How does a binder grip a surface where greasy side chains, positive charges and exposed backbone lie side by side? Each has different chemical needs, and covering a polar group without giving it a partner costs energy. Such a site is found on our target, a bacterial DUF1064 domain-containing protein, and the binder is a nanobody. All structures and binding effects here are computed rather than measured, and may be mistaken.

Target sequence: MARAKAMKRRVPGQMSKTEERYAAALEARAAAKEIAEFHFEHVKLRLADNTFYTPDFMVIHNDQTMEFIEVKGSWNAPNQDKSRVKLKVAAETHQWARFSAVVPIAQKNGGGWDVEQIGPHKERA

Starting nanobody: QVKLEESGGGLVQAGGSLRLSCAASERISNIFATAWFRQAPGAEREFVAVINAESGSTYYADSVKGRFTISRDNAKVTVYLQMNNLKREDTAVYFCAVILDYLEGGELVLDPYWGQGTQVTVSS

Folding the sequences together gives this model.
């Protein structure tokens, strides 16, 4: 029982509602051929000895570059500082890939997603 | 432990070319990708280029596109960085990194393995 619960926490498909909405946006982009593919919680990234980070999404772009995306409910959510630290460390440790954090924009403010690129590969919007 | 050896660095005049090589000390069967990075004095390490081990697809930092080419030999033992039209801002220590993939606890892990670096100096 305890072992099955621990393994279940590592199984893809347990998305939050915000992650489900972002996955739908990625599905639309893949269907439109704007990206090649994406995966939810596909890999974990080693940051240090016994220290890992699992991005919410891995996106493979049409040019085969990789982007790891962390989906947040808001920029001011509880424990934002801790998750942001891991995201920044991952971006510094895995500079072969790009990293972004995304937050939904409320519908009254136009909807969509607010995107922040993280780490040394930042590009201006 | 895999060991990476970079070679081909040195002093070159602006506009010149160098070819860097990255070779592993032993055969590695679980390479996900191989990349080149560089670090100038007083700066953060920055990405230069990556080649995916299975597909051979490549990606470059904007600062080097059109001037640098990452490639590998047919045996996939050595990865190269051809650097053309070198500029003073290309002066840096260049590092090879192999991104390994492996299972740990049934989960797929990506883990970069770094070389010691080779100096490239571009004089005016």
């Amino acid at each position: 029982m305890a072992r099955a619960k621990a393994m279940k926490r590592r199984v893809p498909g347990q998305m939050s509602k915000t992650e489900e909405r972002y996955a739908a946006a990625l599905e639309a982009r893949a269907a439109a051929k704007e990206i090649a593919e994406f995966h939810f919680e596909h890999v974990k990234l080693r940051l240090a000895d016994n220290t890992f980070y699992t991005p919410d999404f891995m996106v493979i772009h049409n040019d085969q570059t990789m982007e790891f995306i962390e989906v947040k409910g808001s920029w001011n959510a509880p424990n934002q500082d801790k998750s942001r630290v891991k995201l920044k460390v991952a971006a510094e440790t895995h500079q072969w890939a790009r990293f972004s954090a995304v937050v939904p924009i409320a519908q009254k403010n136009g909807g969509g997603w607010d995107v922040e690129q993280i780490g040394p590969h930042k590009e201006r919007a | 432990q895999v060991k990476l050896e970079e070679s081909g660095g040195g002093l070159v005049q602006a506009g010149g070319s160098l070819r860097l090589s990255c070779a592993a000390s032993e055969r590695i069967s679980n390479i996900f990708a191989t990349a080149w990075f560089r670090q100038a004095p007083g700066a953060e390490r920055e990405f230069v280029a990556v080649i995916n081990a299975e597909s051979g697809s490549t990606y470059y930092a904007d600062s080097v596109k059109g001037r640098f080419t990452i490639s590998r030999d047919n045996a996939k033992v050595t990865v190269y960085l051809q650097m053309n039209n070198l500029k003073r801002e290309d002066t840096a220590v260049y590092f090879c990194a192999v991104i390994l993939d492996y299972l740990e606890g049934g989960e797929l892990v990506l883990d970069p393995y770094w070389g010691q670096g080779t100096q490239v100096t571009v004089s005016s």

Numbering runs sequentially along each chain, without an antibody scheme, and residues belong to the binder unless marked as the target's. CDR1, CDR2 and CDR3 are the nanobody's variable loops. Each trial edits the best design so far, the incumbent, and is judged against it.

## Trial 1: Ser55 and Leu110

Should we keep or cut serine 55 to aspartate with leucine 110 to valine? Cut; predicted binding worsens.

In CDR3, Leu110 rests against target Val43, Leu45 and Trp96, while its backbone hydrogen-bonds to that of target Lys44 and Arg46. Ser55 has no lasting contact. The shorter valine may fill this hydrophobic patch less well, but the variant cannot be placed reliably, and neither edit is tested alone.

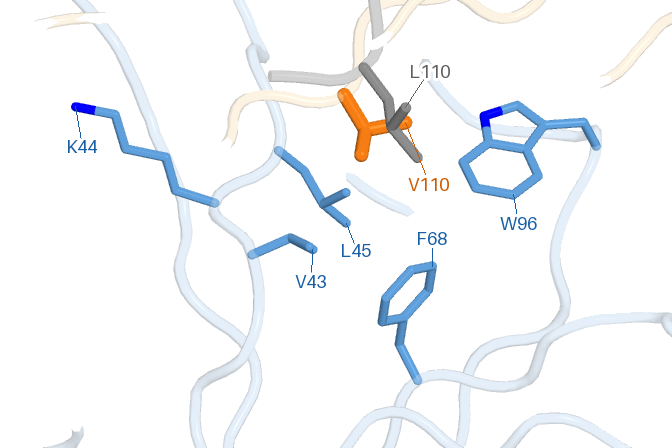
Leucine 110 to valine is shown with the old side chain gray, the new one orange, and target residues including Val43, Leu45 and Trp96 blue. These views use one predicted model apiece and draw its polar contacts as dashes; the discussion ignores those that don't recur across predictions.

## Trial 2: Asp111

Is binding stronger or weaker after aspartate 111 to glutamine? Weaker, by prediction.

Asp111 forms a salt bridge with target Arg46. Neutral glutamine still touches the arginine but cannot pair with its charge, which probably explains the decline. Framework Phe37 also loses contact with target Trp96.

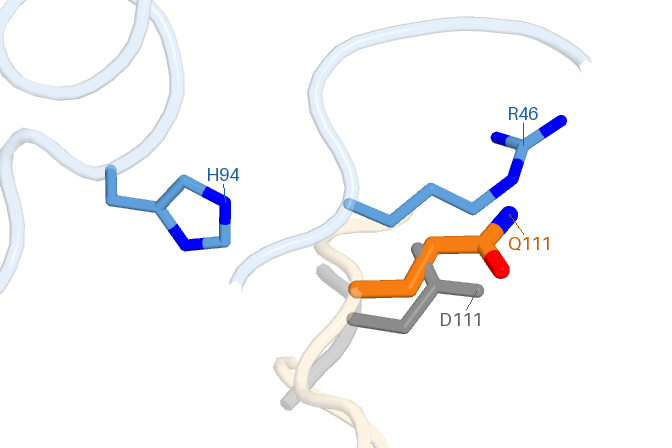
Aspartate 111 to glutamine appears beside target Arg46 and His94.

## Trial 3: Val109 and Leu110

What should we expect from valine 109 to leucine with leucine 110 to phenylalanine? They are expected to diminish binding.

Both larger side chains reach further: Leu109 adds target Leu45, and Phe110 adds target Met66 and Phe68. However, the binder shifts, position 110 loses its backbone hydrogen bond to target Arg46, and Glu104 leaves target Phe52. The extra packing, even with a new backbone bond from Leu108 to target His42, apparently cannot repay that disruption.

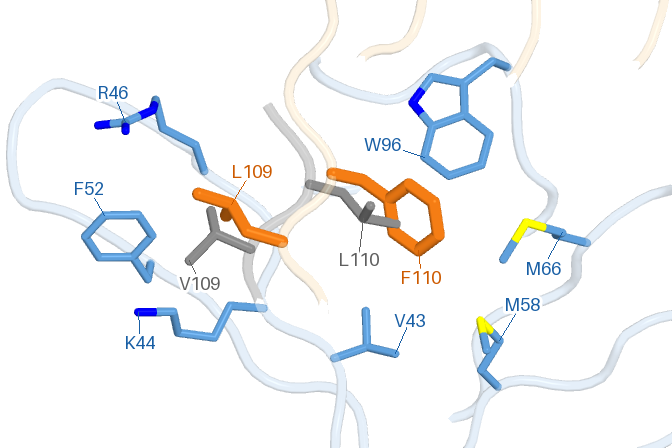
Leucine 110 to phenylalanine and valine 109 to leucine are drawn with target Val43, Arg46, Phe52, Met66 and Trp96.

## Trial 4: Tyr59 and Asp111

What is the call on tyrosine 59 to glutamate with aspartate 111 to glutamine? Cut; modelled binding worsens.

The variant's placement is uncertain. It repeats the unfavorable glutamine, and it puts a negative charge where Tyr59 of CDR2 lay against target Asp63 and Thr65. Repulsion from that aspartate is plausible but unproven.

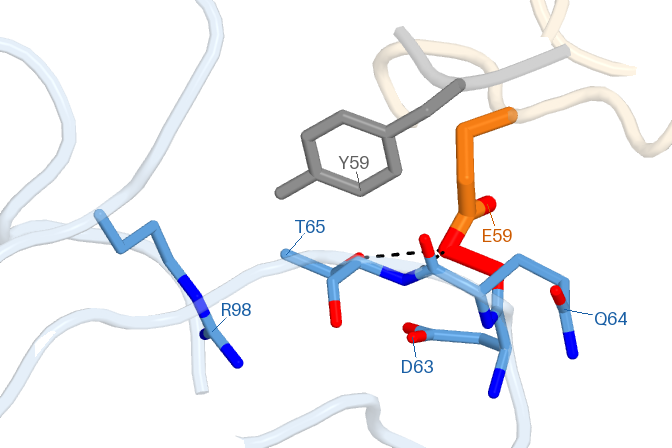
Tyrosine 59 to glutamate is shown near target Asp63, Gln64, Thr65 and Arg98.

## Trial 5: Ser57, Ile99, Glu107 and Leu108

Do serine 57 to histidine, isoleucine 99 to leucine, glutamate 107 to aspartate and leucine 108 to phenylalanine together make binding stronger or weaker? The prediction is weaker.

All four original residues touch the target: Ser57 at target Gln64, Ile99 at target Trp96, Leu108 at target Val43, and Glu107 through salt bridges to target Arg10 and Lys44. A shorter aspartate might struggle to reach those charges, but without a dependable structure the cause stays open.

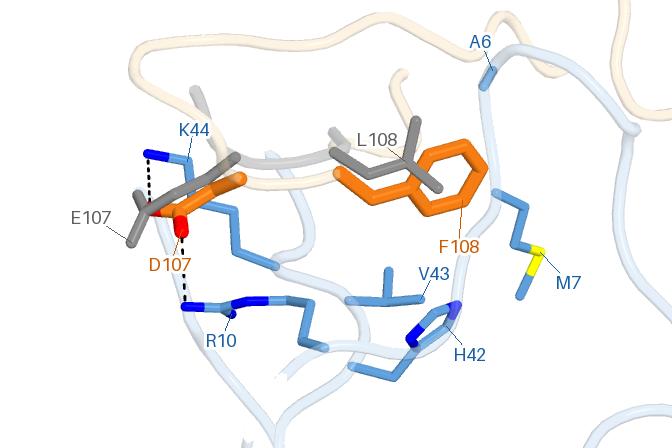
Leucine 108 to phenylalanine and glutamate 107 to aspartate appear with target Arg10, Val43 and Lys44.

## Trial 6: Ser57 and Leu108

What is the likely effect of serine 57 to leucine with leucine 108 to phenylalanine? Binding is expected to diminish.

Leu57 still meets target Gln64. Phe108 keeps the contact with target Val43 and the backbone bond to target Lys44, and adds target Lys5 and Ala6. These contacts do not explain the decline.

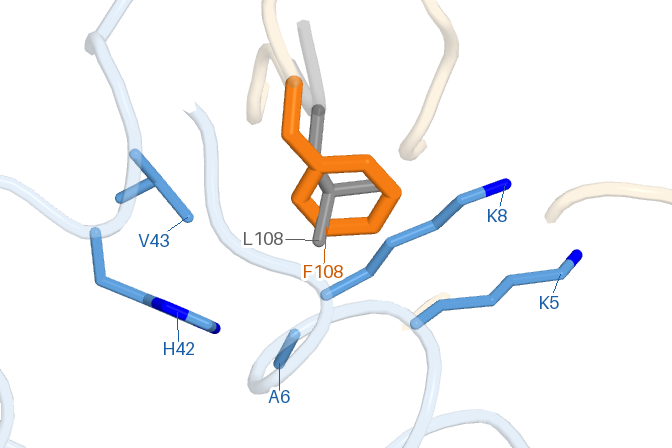
Leucine 108 to phenylalanine is drawn beside target Lys5, Ala6 and Val43.

## Trial 7: Pro112

Keep or cut proline 112 to leucine? Keep; predicted binding improves, and Leu112 enters the incumbent.

Like proline, leucine lies against target Thr93 and His94, but it is longer and frees the backbone from proline's ring. Elsewhere, Phe47 gains a backbone hydrogen bond to target Gln95 and Val50 meets target Trp96, while some contacts lapse, including Glu107's salt bridge to target Arg10. Leucine may let the framework settle more favorably against the target.

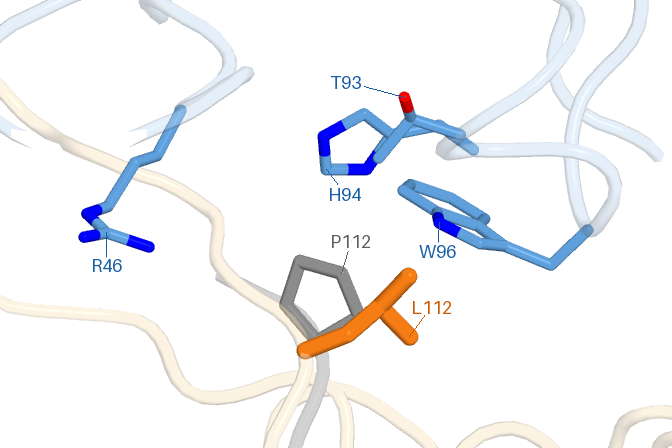
Proline 112 to leucine is shown with target Thr93, His94 and Trp96.

## Trial 8: Ser29, Asn52, Thr58 and Leu108

Stronger or weaker with serine 29 to aspartate, asparagine 52 to lysine, threonine 58 to asparagine and leucine 108 to methionine? Stronger, as computed, and all four carry forward.

Where Asn52 touched target Met1, Lys52 hydrogen-bonds to the backbone of target Gln64 and lies against target Met66, a job suited to a long carbon chain with a polar tip. The binder shifts, and Tyr59 gains packing on target Trp96 and a hydrogen bond to its backbone. Asp29 makes no stable contact, Asn58 grazes target Asp63, and Met108 holds target Val43 and Lys44 while releasing target Ala4 and Met7. The gain cannot be assigned to any one edit.

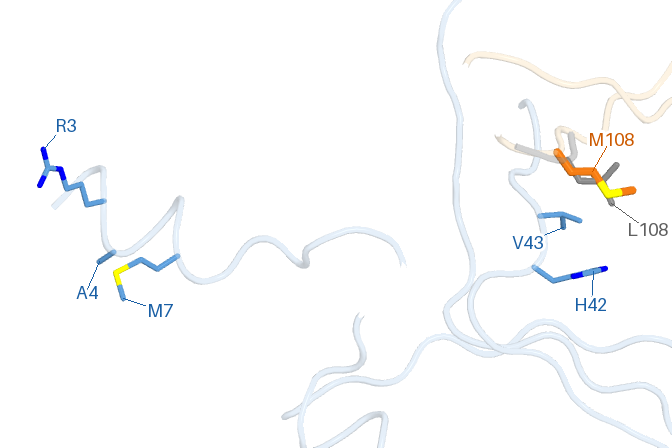
Leucine 108 to methionine appears near target Ala4, Met7 and Val43.

## Trial 9: Ile99

What should isoleucine 99 to tyrosine do? It is expected to diminish binding greatly.

Ile99 offers target Trp96 a compact, nonpolar surface. With tyrosine, no trustworthy bound arrangement emerges. A long, rigid ring ending in a hydroxyl probably fits poorly in the space that suits branched isoleucine.

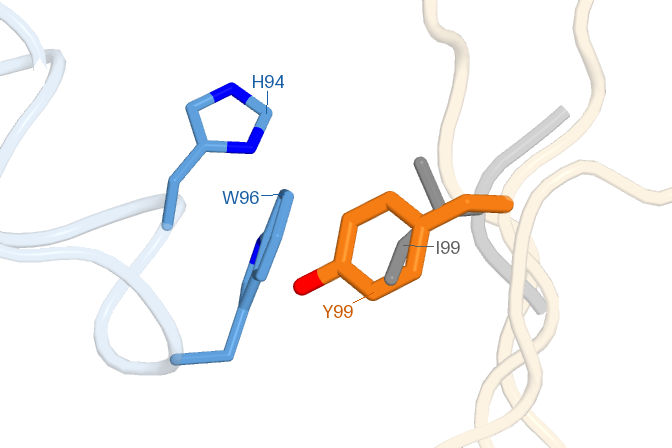
Isoleucine 99 to tyrosine is drawn with target His94 and Trp96.

## Trial 10: Tyr59

Does tyrosine 59 to threonine stay or go? It goes; predicted binding worsens.

Tyr59 spans target Gln64, Thr65 and Trp96, reaching the tryptophan's backbone with a hydrogen bond. Threonine only brushes target Asp63 and Thr65. The lost reach seems to outweigh salt bridges gained from Asp101 to target Arg3 and from Glu107 to target Arg10.

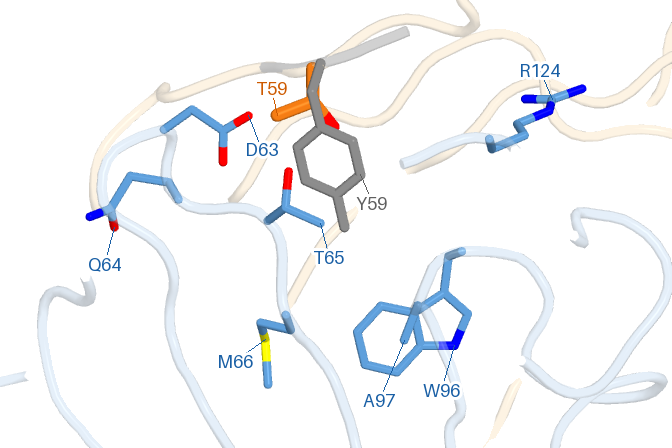
Tyrosine 59 to threonine is shown among target Asp63, Gln64, Thr65 and Trp96.

## Trial 11: Ser57 and Leu110

Which word fits serine 57 to threonine with leucine 110 to valine, stronger or weaker? Weaker, and by a wide predicted margin.

Thr57 still touches target Gln64 but lacks serine's hydrogen bond to it. Val110 keeps all of leucine's partners, though perhaps less snugly. Both variants carrying Val110 fare poorly, which casts suspicion on it, but neither isolates it.

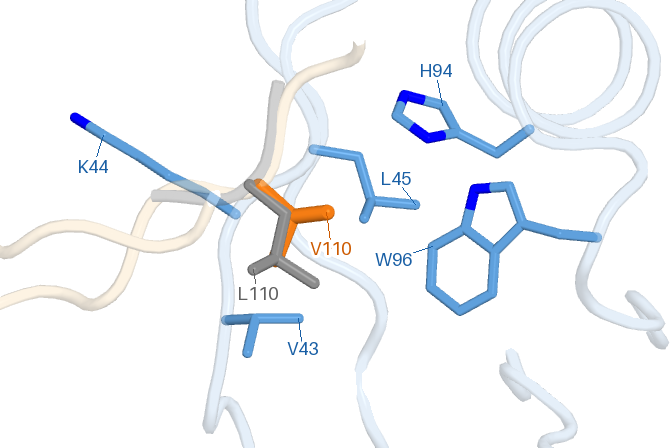
Leucine 110 to valine appears against target Val43, Leu45 and Trp96.

## Trial 12: Tyr102 and Leu112

What is the forecast for tyrosine 102 to serine with leucine 112 to proline? Binding is expected to fall sharply.

Tyr102 only skims target Arg46 and Phe52, and serine makes no sustained contact. Leu112 by now covers target Thr93, His94 and Trp96, of which proline keeps just the histidine. Arg45 loses its backbone bond to target Gln95, and Tyr59 its packing on target Trp96, although Glu104 gains a salt bridge to target Arg46. Given trial 7, proline is the likelier cause.

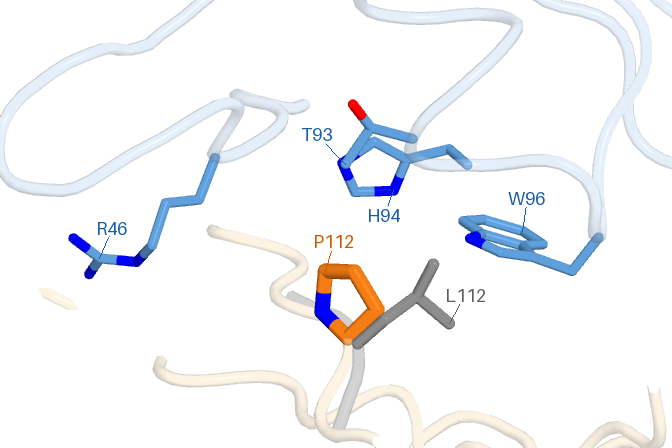
Leucine 112 to proline is drawn beside target Thr93, His94 and Trp96.

## Trial 13: Ala33 and Glu104

Keep or cut alanine 33 to glycine with glutamate 104 to leucine? Keep; modelled binding improves, and both join the incumbent.

Glu104 hardly reaches target Phe52, whereas leucine packs against it. An aromatic ring generally suits a nonpolar neighbor better than a carboxylate, which may explain the gain. Position 33 has no persistent contact either way, though glycine could act indirectly.

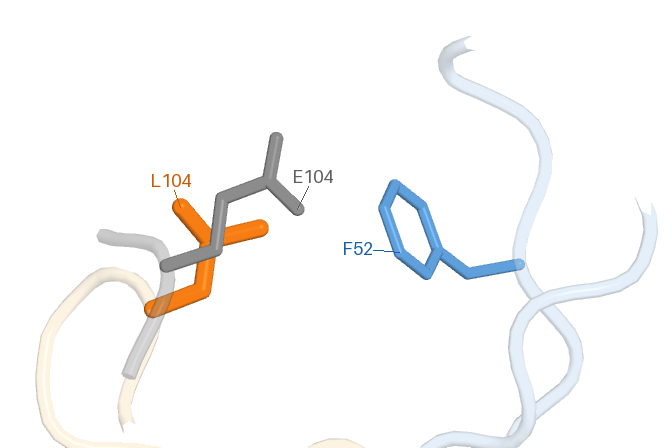
Glutamate 104 to leucine is shown next to target Phe52.

## Trial 14: Tyr59

Is binding stronger or weaker with tyrosine 59 to glutamine? Neither; it is predicted to be about equal, so the incumbent stays.

Glutamine gives up target Trp96 but keeps target Thr65 and hydrogen-bonds to the backbone of target Asp63. Lys52 moves from target Met66 to target Trp96, which Leu112 leaves. Unlike threonine, glutamine seems long enough to find a substitute backbone partner.

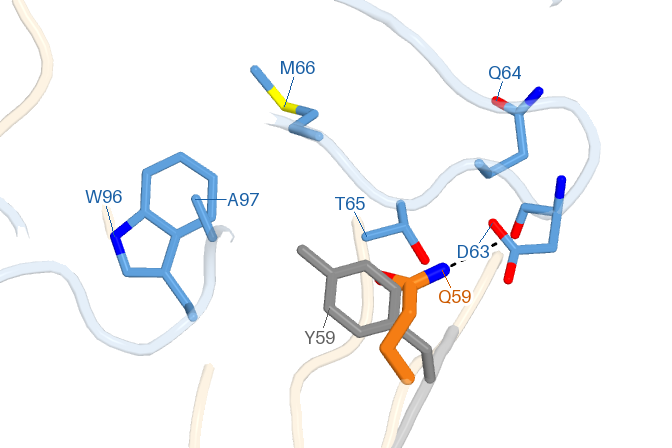
Tyrosine 59 to glutamine appears with target Asp63, Thr65 and Trp96.

## Trial 15: Glu54, Asp101, Met108 and Leu112

What follows from glutamate 54 to serine, aspartate 101 to leucine, methionine 108 to proline and leucine 112 to proline? They are expected to diminish binding.

Positions 54 and 101 have little or no contact to lose, and Pro108 preserves methionine's interactions. Pro112 again holds only target His94, while the backbone bonds from Arg45 and Phe47 to target Gln95 disappear. The resemblance to trial 12 points tentatively to position 112.

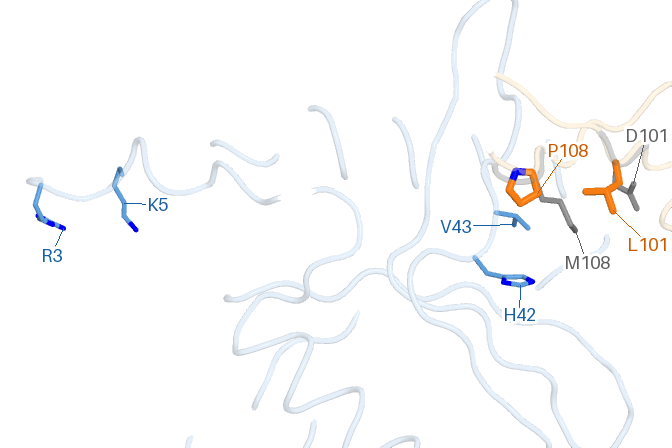
Methionine 108 to proline and aspartate 101 to leucine are drawn near target Arg3, Lys5, His42 and Val43.

## Trial 16: Tyr59 and Met108

What is the call on tyrosine 59 to threonine with methionine 108 to isoleucine? Indifferent; computed binding is roughly flat, and the incumbent stands.

Thr59 retains only target Thr65, while Ile108 adds target Ala4 and Met7 to methionine's contacts. Since threonine alone is unfavorable in trial 10, this extra nonpolar packing may compensate, although the incumbent has also changed since then.

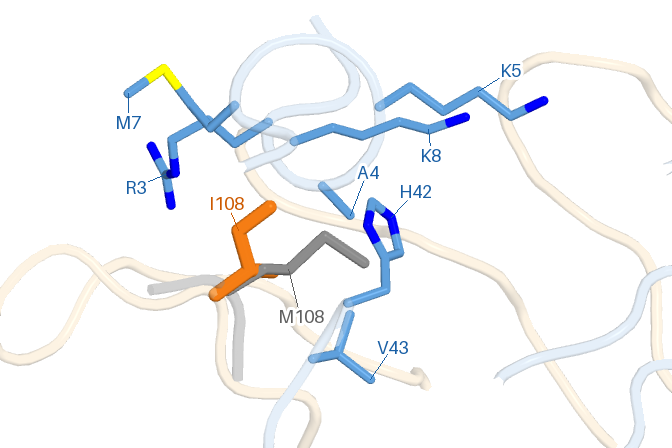
Methionine 108 to isoleucine is shown with target Ala4, Met7 and Val43.

## Trial 17: Asp29 and Ile99

Stronger or weaker after aspartate 29 to glutamate with isoleucine 99 to phenylalanine? Far weaker, by prediction.

Asp29 has no regular partner, whereas Ile99 sits on target Trp96. The variant cannot be positioned with confidence, echoing tyrosine at position 99. Phenylalanine has no hydroxyl, so the ring itself is the suspected problem, though Glu29 cannot be excluded.

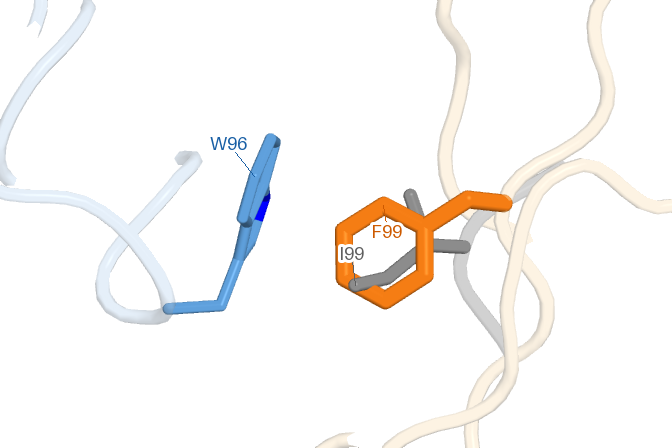
Isoleucine 99 to phenylalanine appears beside target Trp96.

## Trial 18: Phe32

What effect should phenylalanine 32 to tyrosine have? It is expected to diminish binding.

Either ring at this CDR1 position contacts target Met66 and Trp96, but with tyrosine, Lys52 loses its hold on the methionine. The added hydroxyl may be costly to bury here, or may displace the lysine.

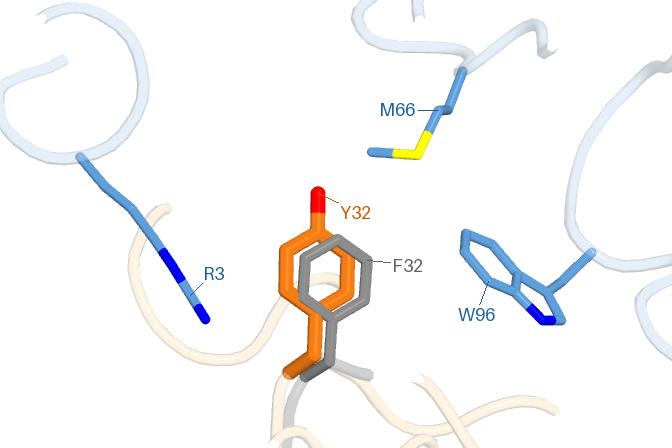
Phenylalanine 32 to tyrosine is drawn with target Arg3, Met66 and Trp96.

## What this target wants

The best design is the incumbent from trial 13, carrying Asp29, Gly33, Lys52, Asn58, Leu104, Met108 and Leu112. It is predicted to bind far better than the start, with a confidently modelled interface.

Final sequence: QVKLEESGGGLVQAGGSLRLSCAASERIDNIFGTAWFRQAPGAEREFVAVIKAESGSNYYADSVKGRFTISRDNAKVTVYLQMNNLKREDTAVYFCAVILDYLLGGEMVLDLYWGQGTQVTVSS

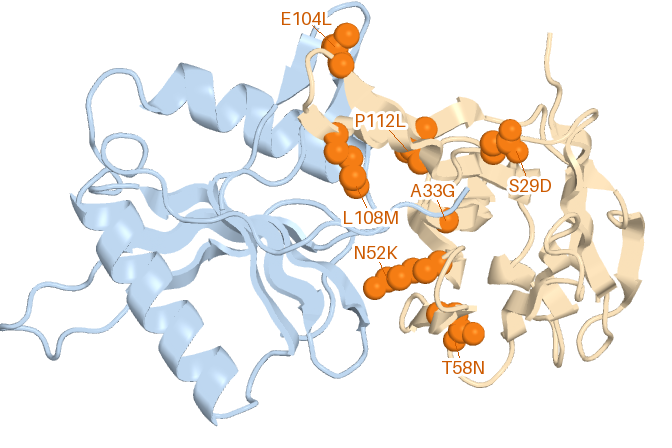
The whole final complex shows the target in pale blue and the binder in pale orange, with side chains that differ from the start as orange spheres.

The predictions favor closely fitted hydrophobic packing around target Trp96, supplied by Phe32, Phe47, Tyr59, Ile99, Leu110 and Leu112. They also favor a CDR3 whose backbone at positions 108 and 110 pairs with target Lys44 and Arg46, with acidic Glu107 and Asp111 matching those charges.

Position 59 seems to need enough length to hydrogen-bond to the target's backbone, as tyrosine and glutamine have. Nonpolar Leu104 joining Val109 on target Phe52, and Lys52 reaching target Gln64 and Met66, also look useful, though each comes with other edits.

The predictions argue against aromatic rings at 99, proline at 112, tyrosine at 32 and removing the charge at 111, and less directly against resizing Leu110. At this site, they reward fit more consistently than extra contact.